The target is an EVE domain-containing protein; the sequence shown may be one domain of it: MNYWLLKTEPEEYSWDDLIKDKKGIWDGVKGNQALNNISRIQIGDRVFIYHTGKERSIIGTAEITSDPYPDPTEKDNKYLVFQLVPTAKLERPVSLQKIKELANDDSDEEKDILKNWELVRQPRLSIVPVTYEQWKKVIDVSSNGSIR
The starting binder is an antibody Fv, a heavy chain (HC) paired with a light chain (LC): VH: DVQLQESGPSLVKPSQTLSLTCSVTGDSLIGGYWSWIRKFPGNRLEYMGYVDYNGKADYNPSLKSRISITRDTSKNQYYLDLNSVTTEDTATYYCANGYLSYWGQGTLVTVSA VL: DIVLTQSPATLSVTPGNSVSLSCRASQSVDNYLHWYQQKSHESPRLLIKYTRVRNSGIPSRFRGRGRGTRFRLSINSVETEDFGMYFCQQSNDEPYTFGGGTKLEIK

The two are predicted to dock like this:
Amino acid sequence: MNYWLLKTEPEEYSWDDLIKDKKGIWDGVKGNQALNNISRIQIGDRVFIYHTGKERSIIGTAEITSDPYPDPTEKDNKYLVFQLVPTAKLERPVSLQKIKELANDDSDEEKDILKNWELVRQPRLSIVPVTYEQWKKVIDVSSNGSIR
Amino acid sequence: DVQLQESGPSLVKPSQTLSLTCSVTGDSLIGGYWSWIRKFPGNRLEYMGYVDYNGKADYNPSLKSRISITRDTSKNQYYLDLNSVTTEDTATYYCANGYLSYWGQGTLVTVSA
Amino acid sequence: DIVLTQSPATLSVTPGNSVSLSCRASQSVDNYLHWYQQKSHESPRLLIKYTRVRNSGIPSRFRGRGRGTRFRLSINSVETEDFGMYFCQQSNDEPYTFGGGTKLEIK
Repeated sequence: MNYWLLKTEPEEYSWDDLIKDKKGIWDGVKGNQALNNISRIQIGDRVFIYHTGKERSIIGTAEITSDPYPDPTEKDNKYLVFQLVPTAKLERPVSLQKIKELANDDSDEEKDILKNWELVRQPRLSIVPVTYEQWKKVIDVSSNGSIR
Repeated sequence: DVQLQESGPSLVKPSQTLSLTCSVTGDSLIGGYWSWIRKFPGNRLEYMGYVDYNGKADYNPSLKSRISITRDTSKNQYYLDLNSVTTEDTATYYCANGYLSYWGQGTLVTVSA
Repeated sequence: DIVLTQSPATLSVTPGNSVSLSCRASQSVDNYLHWYQQKSHESPRLLIKYTRVRNSGIPSRFRGRGRGTRFRLSINSVETEDFGMYFCQQSNDEPYTFGGGTKLEIK
């Protein structure tokens, strides 16, 4: 099982839209590194949903419900899409600002977990790999010690 | 780990309202979907409805005029009210999370005069 | 409502042998088909989600396959703890619906 973070503009497709839809197709990804990451996504993988723009925050979680496949609306087979369902809204959104603060906190024994994360280091990457340790840290921050 | 437990009366008279409580531990109601399911004699399962992370409910159309699912996030509980019951509502009632991956133990409710 | 038809209603097997349980949907449910086990006096237990993804803690002898309207649950080398009821459930369309079940019993 792998973990990922998916970036979306909430004005175009928000967490609330995914909840309303009950199930969705993640499409429109054009960047080469992001498409390479999509090619590694598998059914059963877990993801964070991240709102870009003003919010810049992790809002909720979802689960991948298909392997990646060519977008049927595109002529070029390199444009991959996949299906997902929402799983939970985080108790508290986890902002990029909070993540960067924790990544630079010299008193935090786990700061290197977040410091090396592509979410911090590659702000333009829209499909971001997440390690299990990064996943756990975000969940802990969102719950203030409570498990969602 | 997430745990769910149903509570409420085991016997309800026809025409009354069946009221059940689901107590959730190990997770917050705020972040998820929370469902009610019932199992009739003869092993037939029926999905009744859910309450979502915003507190909005959605119901099986077959029950829509009689059912209410609500929550109290301060108690970490959610509730089933089923109005105007008949003997055909006799079933084991389960609460479960939205994935149906965590289920309560179930509570048998008998509707009888 | 999407009707899920499970067959056979009862399946008798000697431990160590393998079985396959069938679930047919009245219309496509894509891969949004799930399998549950329920033993006597227990709550349902999620085995397989989204056709083929084993839930956490589920032994590898349980395998799901299918797409659209036809689905199967395979149990390789049935163990004595596997006897009980098996239900399929779809989450493609609301309301979610369950199949009528297959009873797996010792031969």

Binder residues carry an HC or LC prefix and are numbered sequentially along each chain, not by an antibody scheme; residues without a prefix belong to the target. The structures and outcomes here are all computed, the effect of each mutation being inferred from how a structure prediction model rates the interface, and nothing was measured.

In the starting model, the heavy chain covers helix residues Trp15 and Ile19, loop residue Lys22, and strand residues Thr87 and Lys89. HC Tyr53 packs across Trp15, Ile19 and Lys89, while the backbone of HC Gly31 hydrogen-bonds to the backbone of Lys89. The light chain covers Lys23, Ile43, Glu63, Thr65, Asp67, Gln83 and Val85. LC Tyr32 sits against Lys23, Thr65 and Val85, and two salt bridges flank it: LC Lys49 with Glu63, and LC Arg52 with Asp67.

Q: Trial 1. Does HC Gly31Tyr, in CDR-H1, make the binder bind the target better?

A: No, it is predicted to bind far worse, and the starting design remains the running best. Gly31 offers only its backbone, which pairs with the backbone of Lys89. With tyrosine there, the model finds no arrangement it trusts, so the new contacts can't be read. A likely reason is size: glycine has no side chain, and tyrosine needs room.

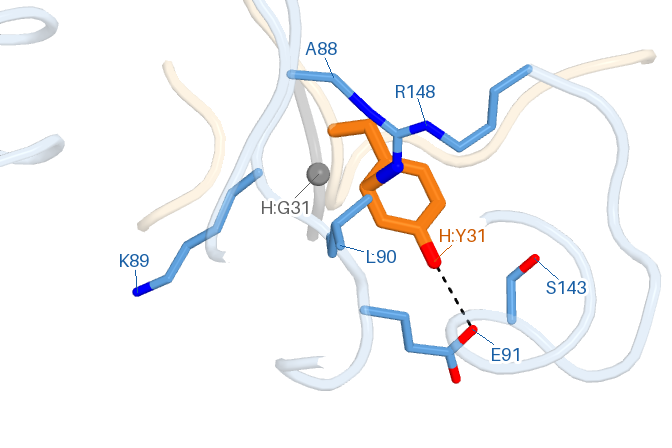
Close-up of HC Gly31Tyr near Ala88, Lys89, Leu90 and Glu91, with the old side chain gray, the new one orange and the target's residues blue. Dashes in these pictures mark polar contacts in a single prediction; some don't hold up in repeat predictions, and the text doesn't count them.

Q: Trial 2. Is LC Arg52His, in CDR-L2, a neutral change as far as binding goes?

A: No, it's predicted to be strongly detrimental, and the running best stays as it was. Arg52 forms a salt bridge with Asp67. The histidine version gives no dependable pose, so its own contacts are unknown. Histidine is shorter than arginine, and probably reaches Asp67 less well.

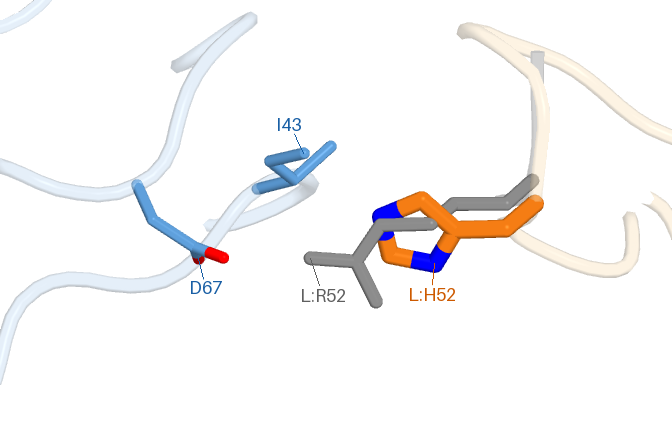
Close-up of LC Arg52His with Ile43 and Asp67.

Q: Trial 3. Do HC Gly31Asp and HC Tyr33Arg, both in CDR-H1, weaken binding together?

A: Yes, by a large margin in the prediction, and neither is kept. Before the change, Gly31 makes its backbone bond to Lys89, while the side chain of Tyr33 packs on Ile19 and hydrogen-bonds to its backbone. Afterwards the model can't place the loop reliably. Arginine is a poor stand-in for an aromatic ring against isoleucine, which may contribute, but the pair was tried together and the blame can't be divided.

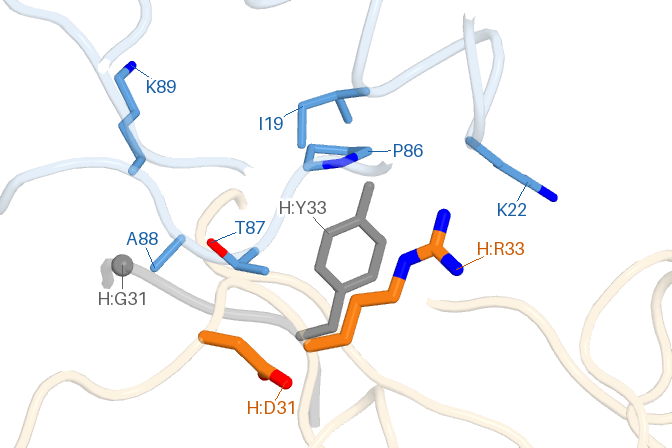
Close-up of HC Gly31Asp and HC Tyr33Arg with Ile19, Lys22, Pro86, Thr87, Ala88 and Lys89.

Q: Trial 4. Does LC Val53Ala, in CDR-L2, make the binder bind the target better?

A: Yes, predicted binding goes up, and Ala53 is carried forward in the new running best. Val53 packs on Ile43 and Gly44; Ala53 keeps only Ile43. Around it, HC Tyr99 gains a hydrogen bond to the backbone of Pro86, LC Tyr50 gains one to Glu63, and LC Arg52 now also packs on Ile43. HC Tyr33 loses its bond to the backbone of Ile19. Perhaps the smaller side chain lets its neighbors settle closer.

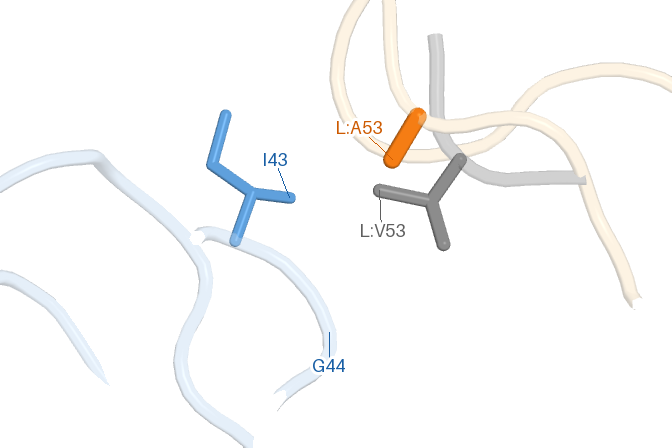
Close-up of LC Val53Ala with Ile43 and Gly44.

Q: Trial 5. Is the pair HC Ser101Glu, in CDR-H3, and LC Arg52Lys, in CDR-L2, neutral as far as binding goes?

A: No, it's predicted to be beneficial, and both mutations join the running best. Lys52 does just what Arg52 did, packing on Ile43 and bridging to Asp67, as a positive charge of similar reach plausibly can. Position 101 has no steady target contact before or after. The contacts therefore don't explain the gain, and neither mutation can claim it alone.

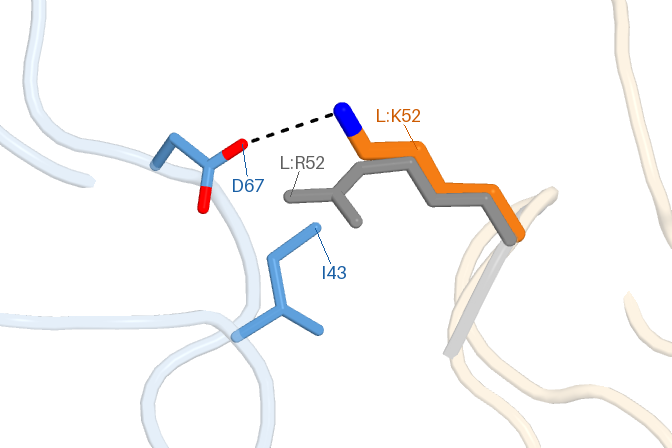
Close-up of LC Arg52Lys with Ile43 and Asp67.

Q: Trial 6. Does HC Gly31Tyr weaken binding when made in this improved background?

A: Yes, the prediction is again far worse, and Gly31 stays. This time the pose can be read. Tyr31 packs on Ala88, Lys89, Leu90 and Glu91 and hydrogen-bonds to Glu91, yet the backbone bond to Lys89 is gone, and across the interface LC Tyr50 loses its contacts with Glu63. The bulky ring seems to win local contacts at the expense of the overall fit.

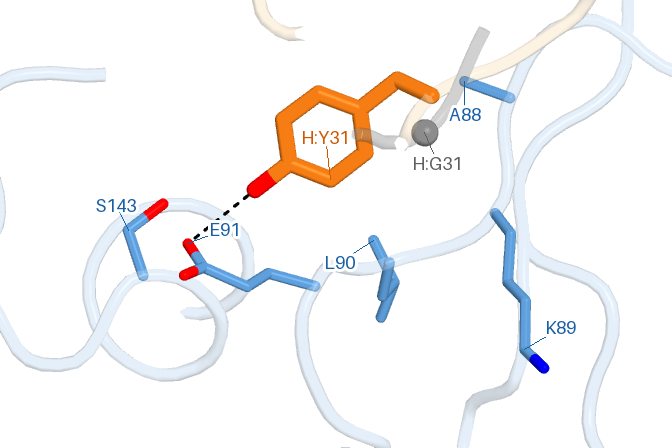
Close-up of HC Gly31Tyr in the later background, with Ala88, Lys89, Leu90 and Glu91.

Q: Trial 7. Does HC Tyr53Asp, in CDR-H2, make the binder bind the target better?

A: No, it is predicted to bind far worse, and Tyr53 is retained. In the running best, Tyr53 packs on Ile19 and Lys89. Asp53 still touches Ile19 but lies close to Asp16, another negative charge. HC Tyr33 and HC Tyr50 pick up contacts with Ile19 and Lys22, while LC Tyr32 loses its hold on Thr65 and LC Tyr50 its packing on Ile43. Losing the ring and setting two like charges together probably both hurt.

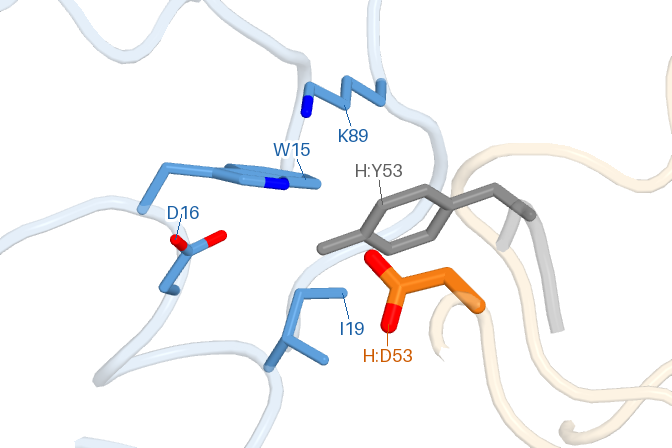
Close-up of HC Tyr53Asp with Trp15, Asp16, Ile19 and Lys89.

Q: Trial 8. Is LC Tyr32Asp, in CDR-L1, a neutral change as far as binding goes?

A: No, it's predicted to be severely detrimental, and the running best is unchanged. Tyr32 packs on Lys23, Thr65 and Val85 and hydrogen-bonds to Thr65 and Gln83. With aspartate, no pose is reliable enough to describe. A small charged group can't replace the packing of an aromatic ring, which likely accounts for much of the loss.

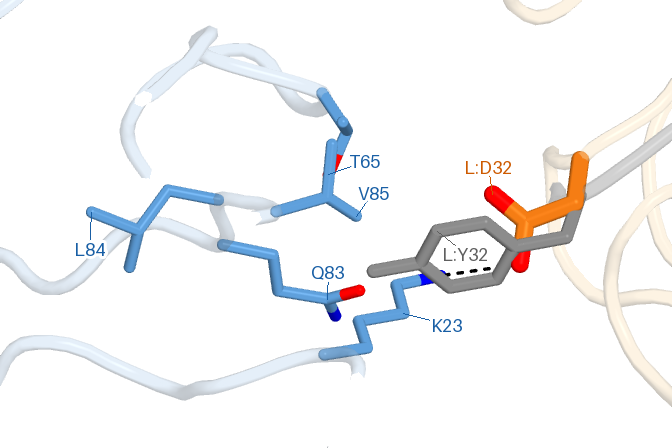
Close-up of LC Tyr32Asp with Lys23, Thr65, Gln83, Leu84 and Val85.

Q: Trial 9. Does LC Lys49Glu, in the framework beside CDR-L2, weaken binding?

A: Yes, predicted binding falls sharply, and Lys49 stays. Lys49 forms a salt bridge with Glu63. Glutamate reverses the charge and would repel Glu63; in the model the binder shifts to a different pose, where Glu49 pairs with Lys23 instead. That new salt bridge evidently doesn't make up for the move.

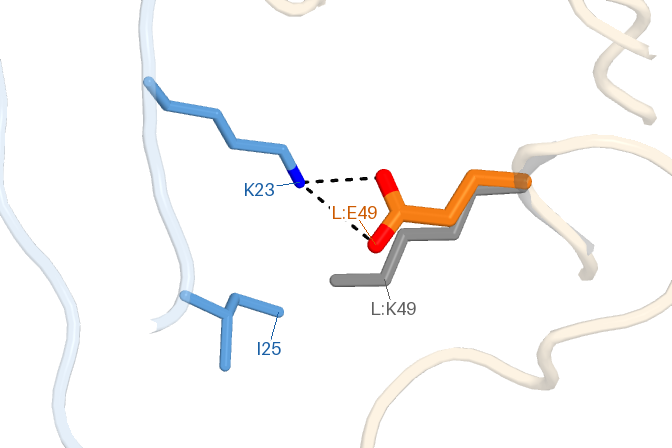
Close-up of LC Lys49Glu with Lys23 and Ile25, the old binder laid onto the new pose.

Q: Trial 10. Do HC Tyr33His, in CDR-H1, and LC Tyr50Glu, in CDR-L2, together make the binder bind the target better?

A: No, the pair is predicted to bind far worse, and neither is adopted. HC Tyr33 packs on Ile19; LC Tyr50 packs on Ile43, Glu63 and Thr65 and hydrogen-bonds to Glu63. The model has no trustworthy placement for the double mutant. A glutamate facing Glu63 would be expected to repel it, but the trial doesn't separate the two mutations.

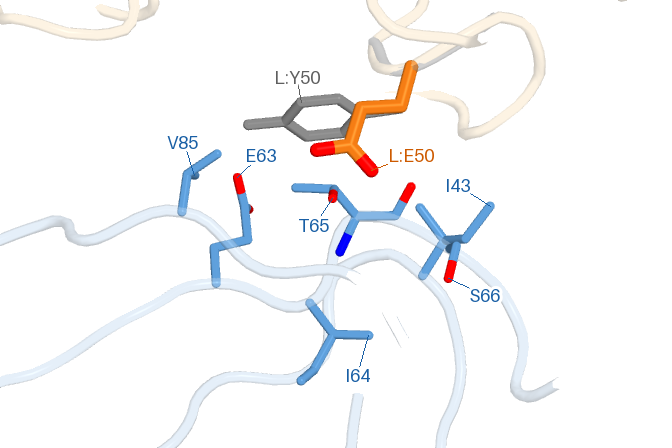
Close-up of LC Tyr50Glu with Ile43, Glu63, Ile64, Thr65, Ser66 and Val85, the variant laid onto the earlier design's pose.

Q: Trial 11. Is LC Lys52Tyr, in CDR-L2, a neutral change as far as binding goes?

A: Yes, neutral by prediction, so it isn't carried forward and Lys52 remains. Lysine packs on Ile43 and forms a salt bridge with Asp67. Tyrosine also packs on Ile43 and swaps the salt bridge for a hydrogen bond to Asp67, while HC Tyr33 gains packing on Thr87. Tyrosine is long enough and polar enough to serve both neighbors, which may be why little changes.

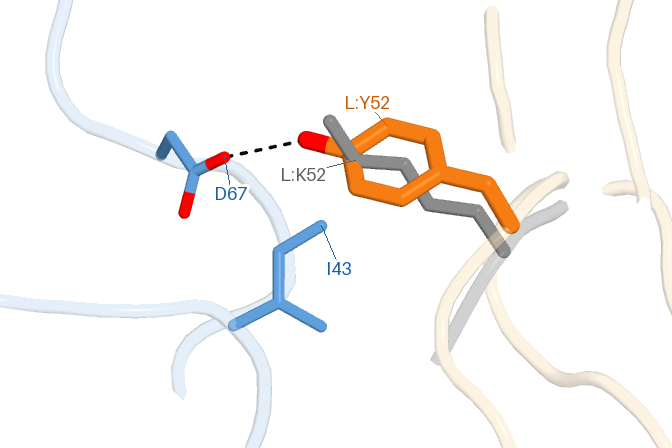
Close-up of LC Lys52Tyr with Ile43 and Asp67.

Q: Trial 12. Does HC Tyr53Phe, in CDR-H2, weaken binding?

A: No, it is predicted to strengthen it, and Phe53 enters the running best. Tyr53 packs on Ile19 and Lys89; Phe53 packs on Trp15, Ile19, Pro86, Thr87 and Ala88, and HC Asn54 gains a hydrogen bond to Lys89. In exchange, LC Tyr32 loses its bond to Gln83 and LC Tyr50 its contacts with Glu63. Phenylalanine is tyrosine without the hydroxyl, and this largely nonpolar pocket appears to suit the greasier ring.

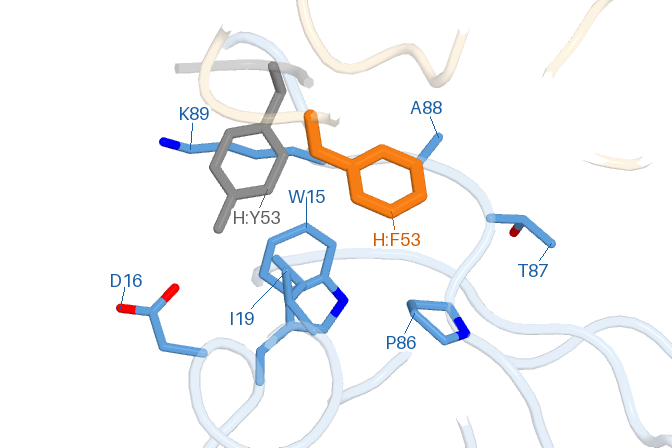
Close-up of HC Tyr53Phe with Trp15, Asp16, Ile19, Pro86, Thr87, Ala88 and Lys89.

Q: Trial 13. Does LC Asp30Tyr, in CDR-L1, make the binder bind the target better?

A: No, it is predicted to bind far worse, and Asp30 stays. Asp30 only grazes Gln83, and Tyr30 makes no lasting contact at all. The visible losses lie elsewhere: HC Asn54 drops its bond to Lys89, and LC Tyr32 its packing and hydrogen bond on Thr65. A bulky ring may disturb the neighboring Tyr32.

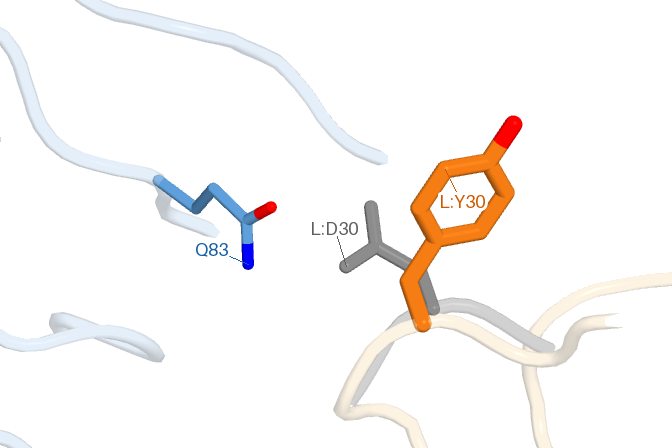
Close-up of LC Asp30Tyr with Gln83.

Q: Trial 14. Is LC Asp30Ala, at the same position, a neutral change as far as binding goes?

A: No, it's predicted to be detrimental, though less so than tyrosine, and the running best holds. Ala30 loses the light touch on Gln83. LC Tyr32 gains packing on Gln83, but the bond from HC Asn54 to Lys89 disappears again. So slight a direct contact doesn't fully explain the drop.

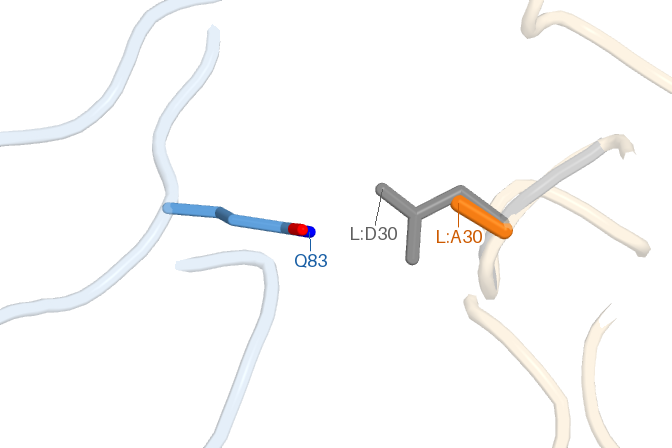
Close-up of LC Asp30Ala with Gln83.

Q: Trial 15. Do HC Tyr50Asp and LC Tyr50Ala, one in each chain's second CDR, weaken binding together?

A: Yes, the prediction is far worse, and both tyrosines remain. HC Asp50 turns a hydrogen bond with Lys22 into a salt bridge, and HC Tyr33 and HC Phe53 gain packing. Against that, LC Ala50 keeps Thr65 but loses Ile43, and the bonds from HC Asn54 to Lys89 and LC Tyr32 to Thr65 vanish. Alanine's small size probably explains the lost packing, but the overall result belongs to the pair.

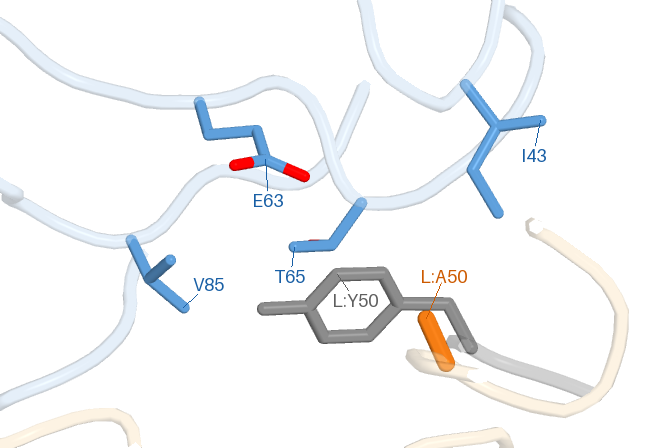
Close-up of LC Tyr50Ala with Ile43, Glu63, Thr65 and Val85.

Q: Trial 16. Does LC Asn31Phe, in CDR-L1, make the binder bind the target better?

A: No, it is predicted to bind worse, and Asn31 is kept. The asparagine side chain hydrogen-bonds to the backbone of Thr65 and to Gln83. Phe31 packs on Thr65, Ser66 and Gln83 instead, and LC Tyr32 gains a bond to Gln83. Phenylalanine's side chain can't hydrogen-bond, and on this polar patch packing seems a poor substitute.

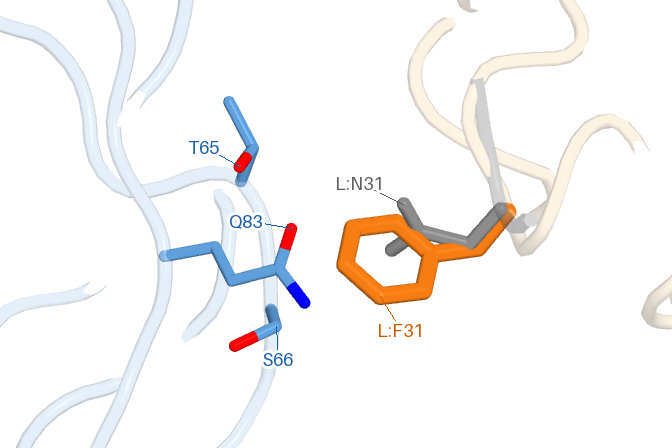
Close-up of LC Asn31Phe with Thr65, Ser66 and Gln83.

Q: Trial 17. Is LC Glu94Asp, in CDR-L3, a neutral change as far as binding goes?

A: Yes, predicted binding is about the same, so Glu94 stays. Glu94 hardly meets Lys22, whereas Asp94 packs on it and forms a salt bridge. LC Tyr32 meanwhile trades packing on Thr65 for packing on Gln83. That exchange may offset the new salt bridge.

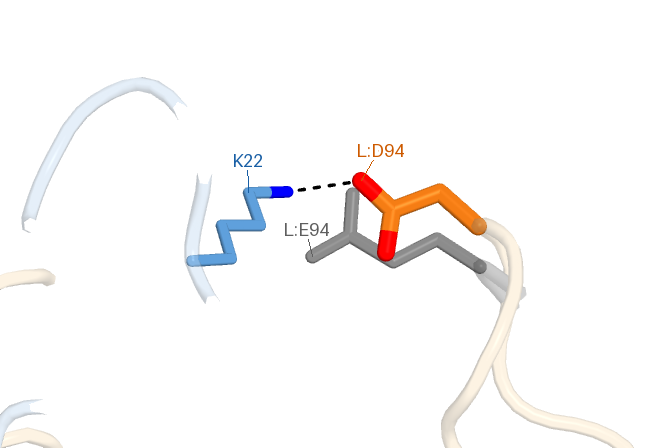
Close-up of LC Glu94Asp with Lys22.

The overall best is the design carrying HC Ser101Glu, HC Tyr53Phe, LC Arg52Lys and LC Val53Ala, predicted to bind far better than the start: VH: DVQLQESGPSLVKPSQTLSLTCSVTGDSLIGGYWSWIRKFPGNRLEYMGYVDFNGKADYNPSLKSRISITRDTSKNQYYLDLNSVTTEDTATYYCANGYLEYWGQGTLVTVSA VL: DIVLTQSPATLSVTPGNSVSLSCRASQSVDNYLHWYQQKSHESPRLLIKYTKARNSGIPSRFRGRGRGTRFRLSINSVETEDFGMYFCQQSNDEPYTFGGGTKLEIK

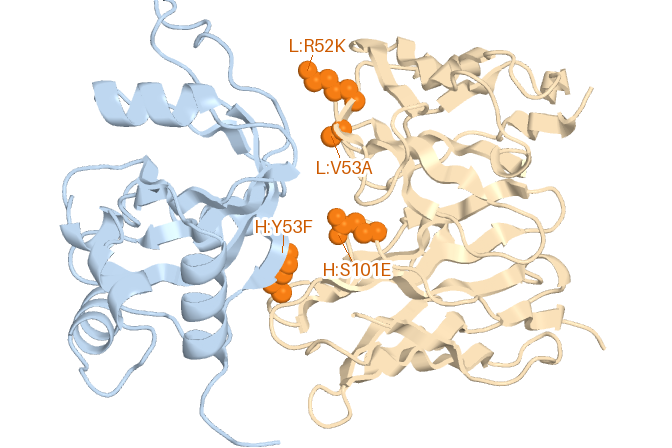
The whole final complex, target pale blue and binder pale orange, with the side chains that differ from the start as orange spheres.

Q: What does this target want from a binder?

A: On the heavy chain, the predictions favor a nonpolar aromatic at 53, against Trp15, Ile19 and the Pro86 to Ala88 strand; phenylalanine outranks tyrosine, and aspartate near Asp16 is best avoided. They favor glycine at 31, where tyrosine fails twice and aspartate fails in company. HC Tyr99, never varied, packs on Val85, Pro86 and Thr87.

On the light chain, they favor an aromatic with a hydroxyl at 32, a positive charge at 49 facing Glu63, and a small polar side chain at 31 for Thr65 and Gln83. Position 30 prefers aspartate to alanine or tyrosine, for reasons the contacts leave partly open. Position 52 needs reach to both Ile43 and Asp67: lysine and tyrosine rank alike, while histidine does badly in the starting background. At 53, alanine beats valine beside Ile43.

Some lessons stay tentative. Replacing HC Tyr33 or either chain's Tyr50 fails only in combinations, so keeping those tyrosines is the cautious choice. The benefit of HC Glu101 is unproven, since it arrived with LC Lys52 and ends up near the like-charged Glu63. Above all, new contacts in one spot don't guarantee a better prediction if they cost the fit elsewhere.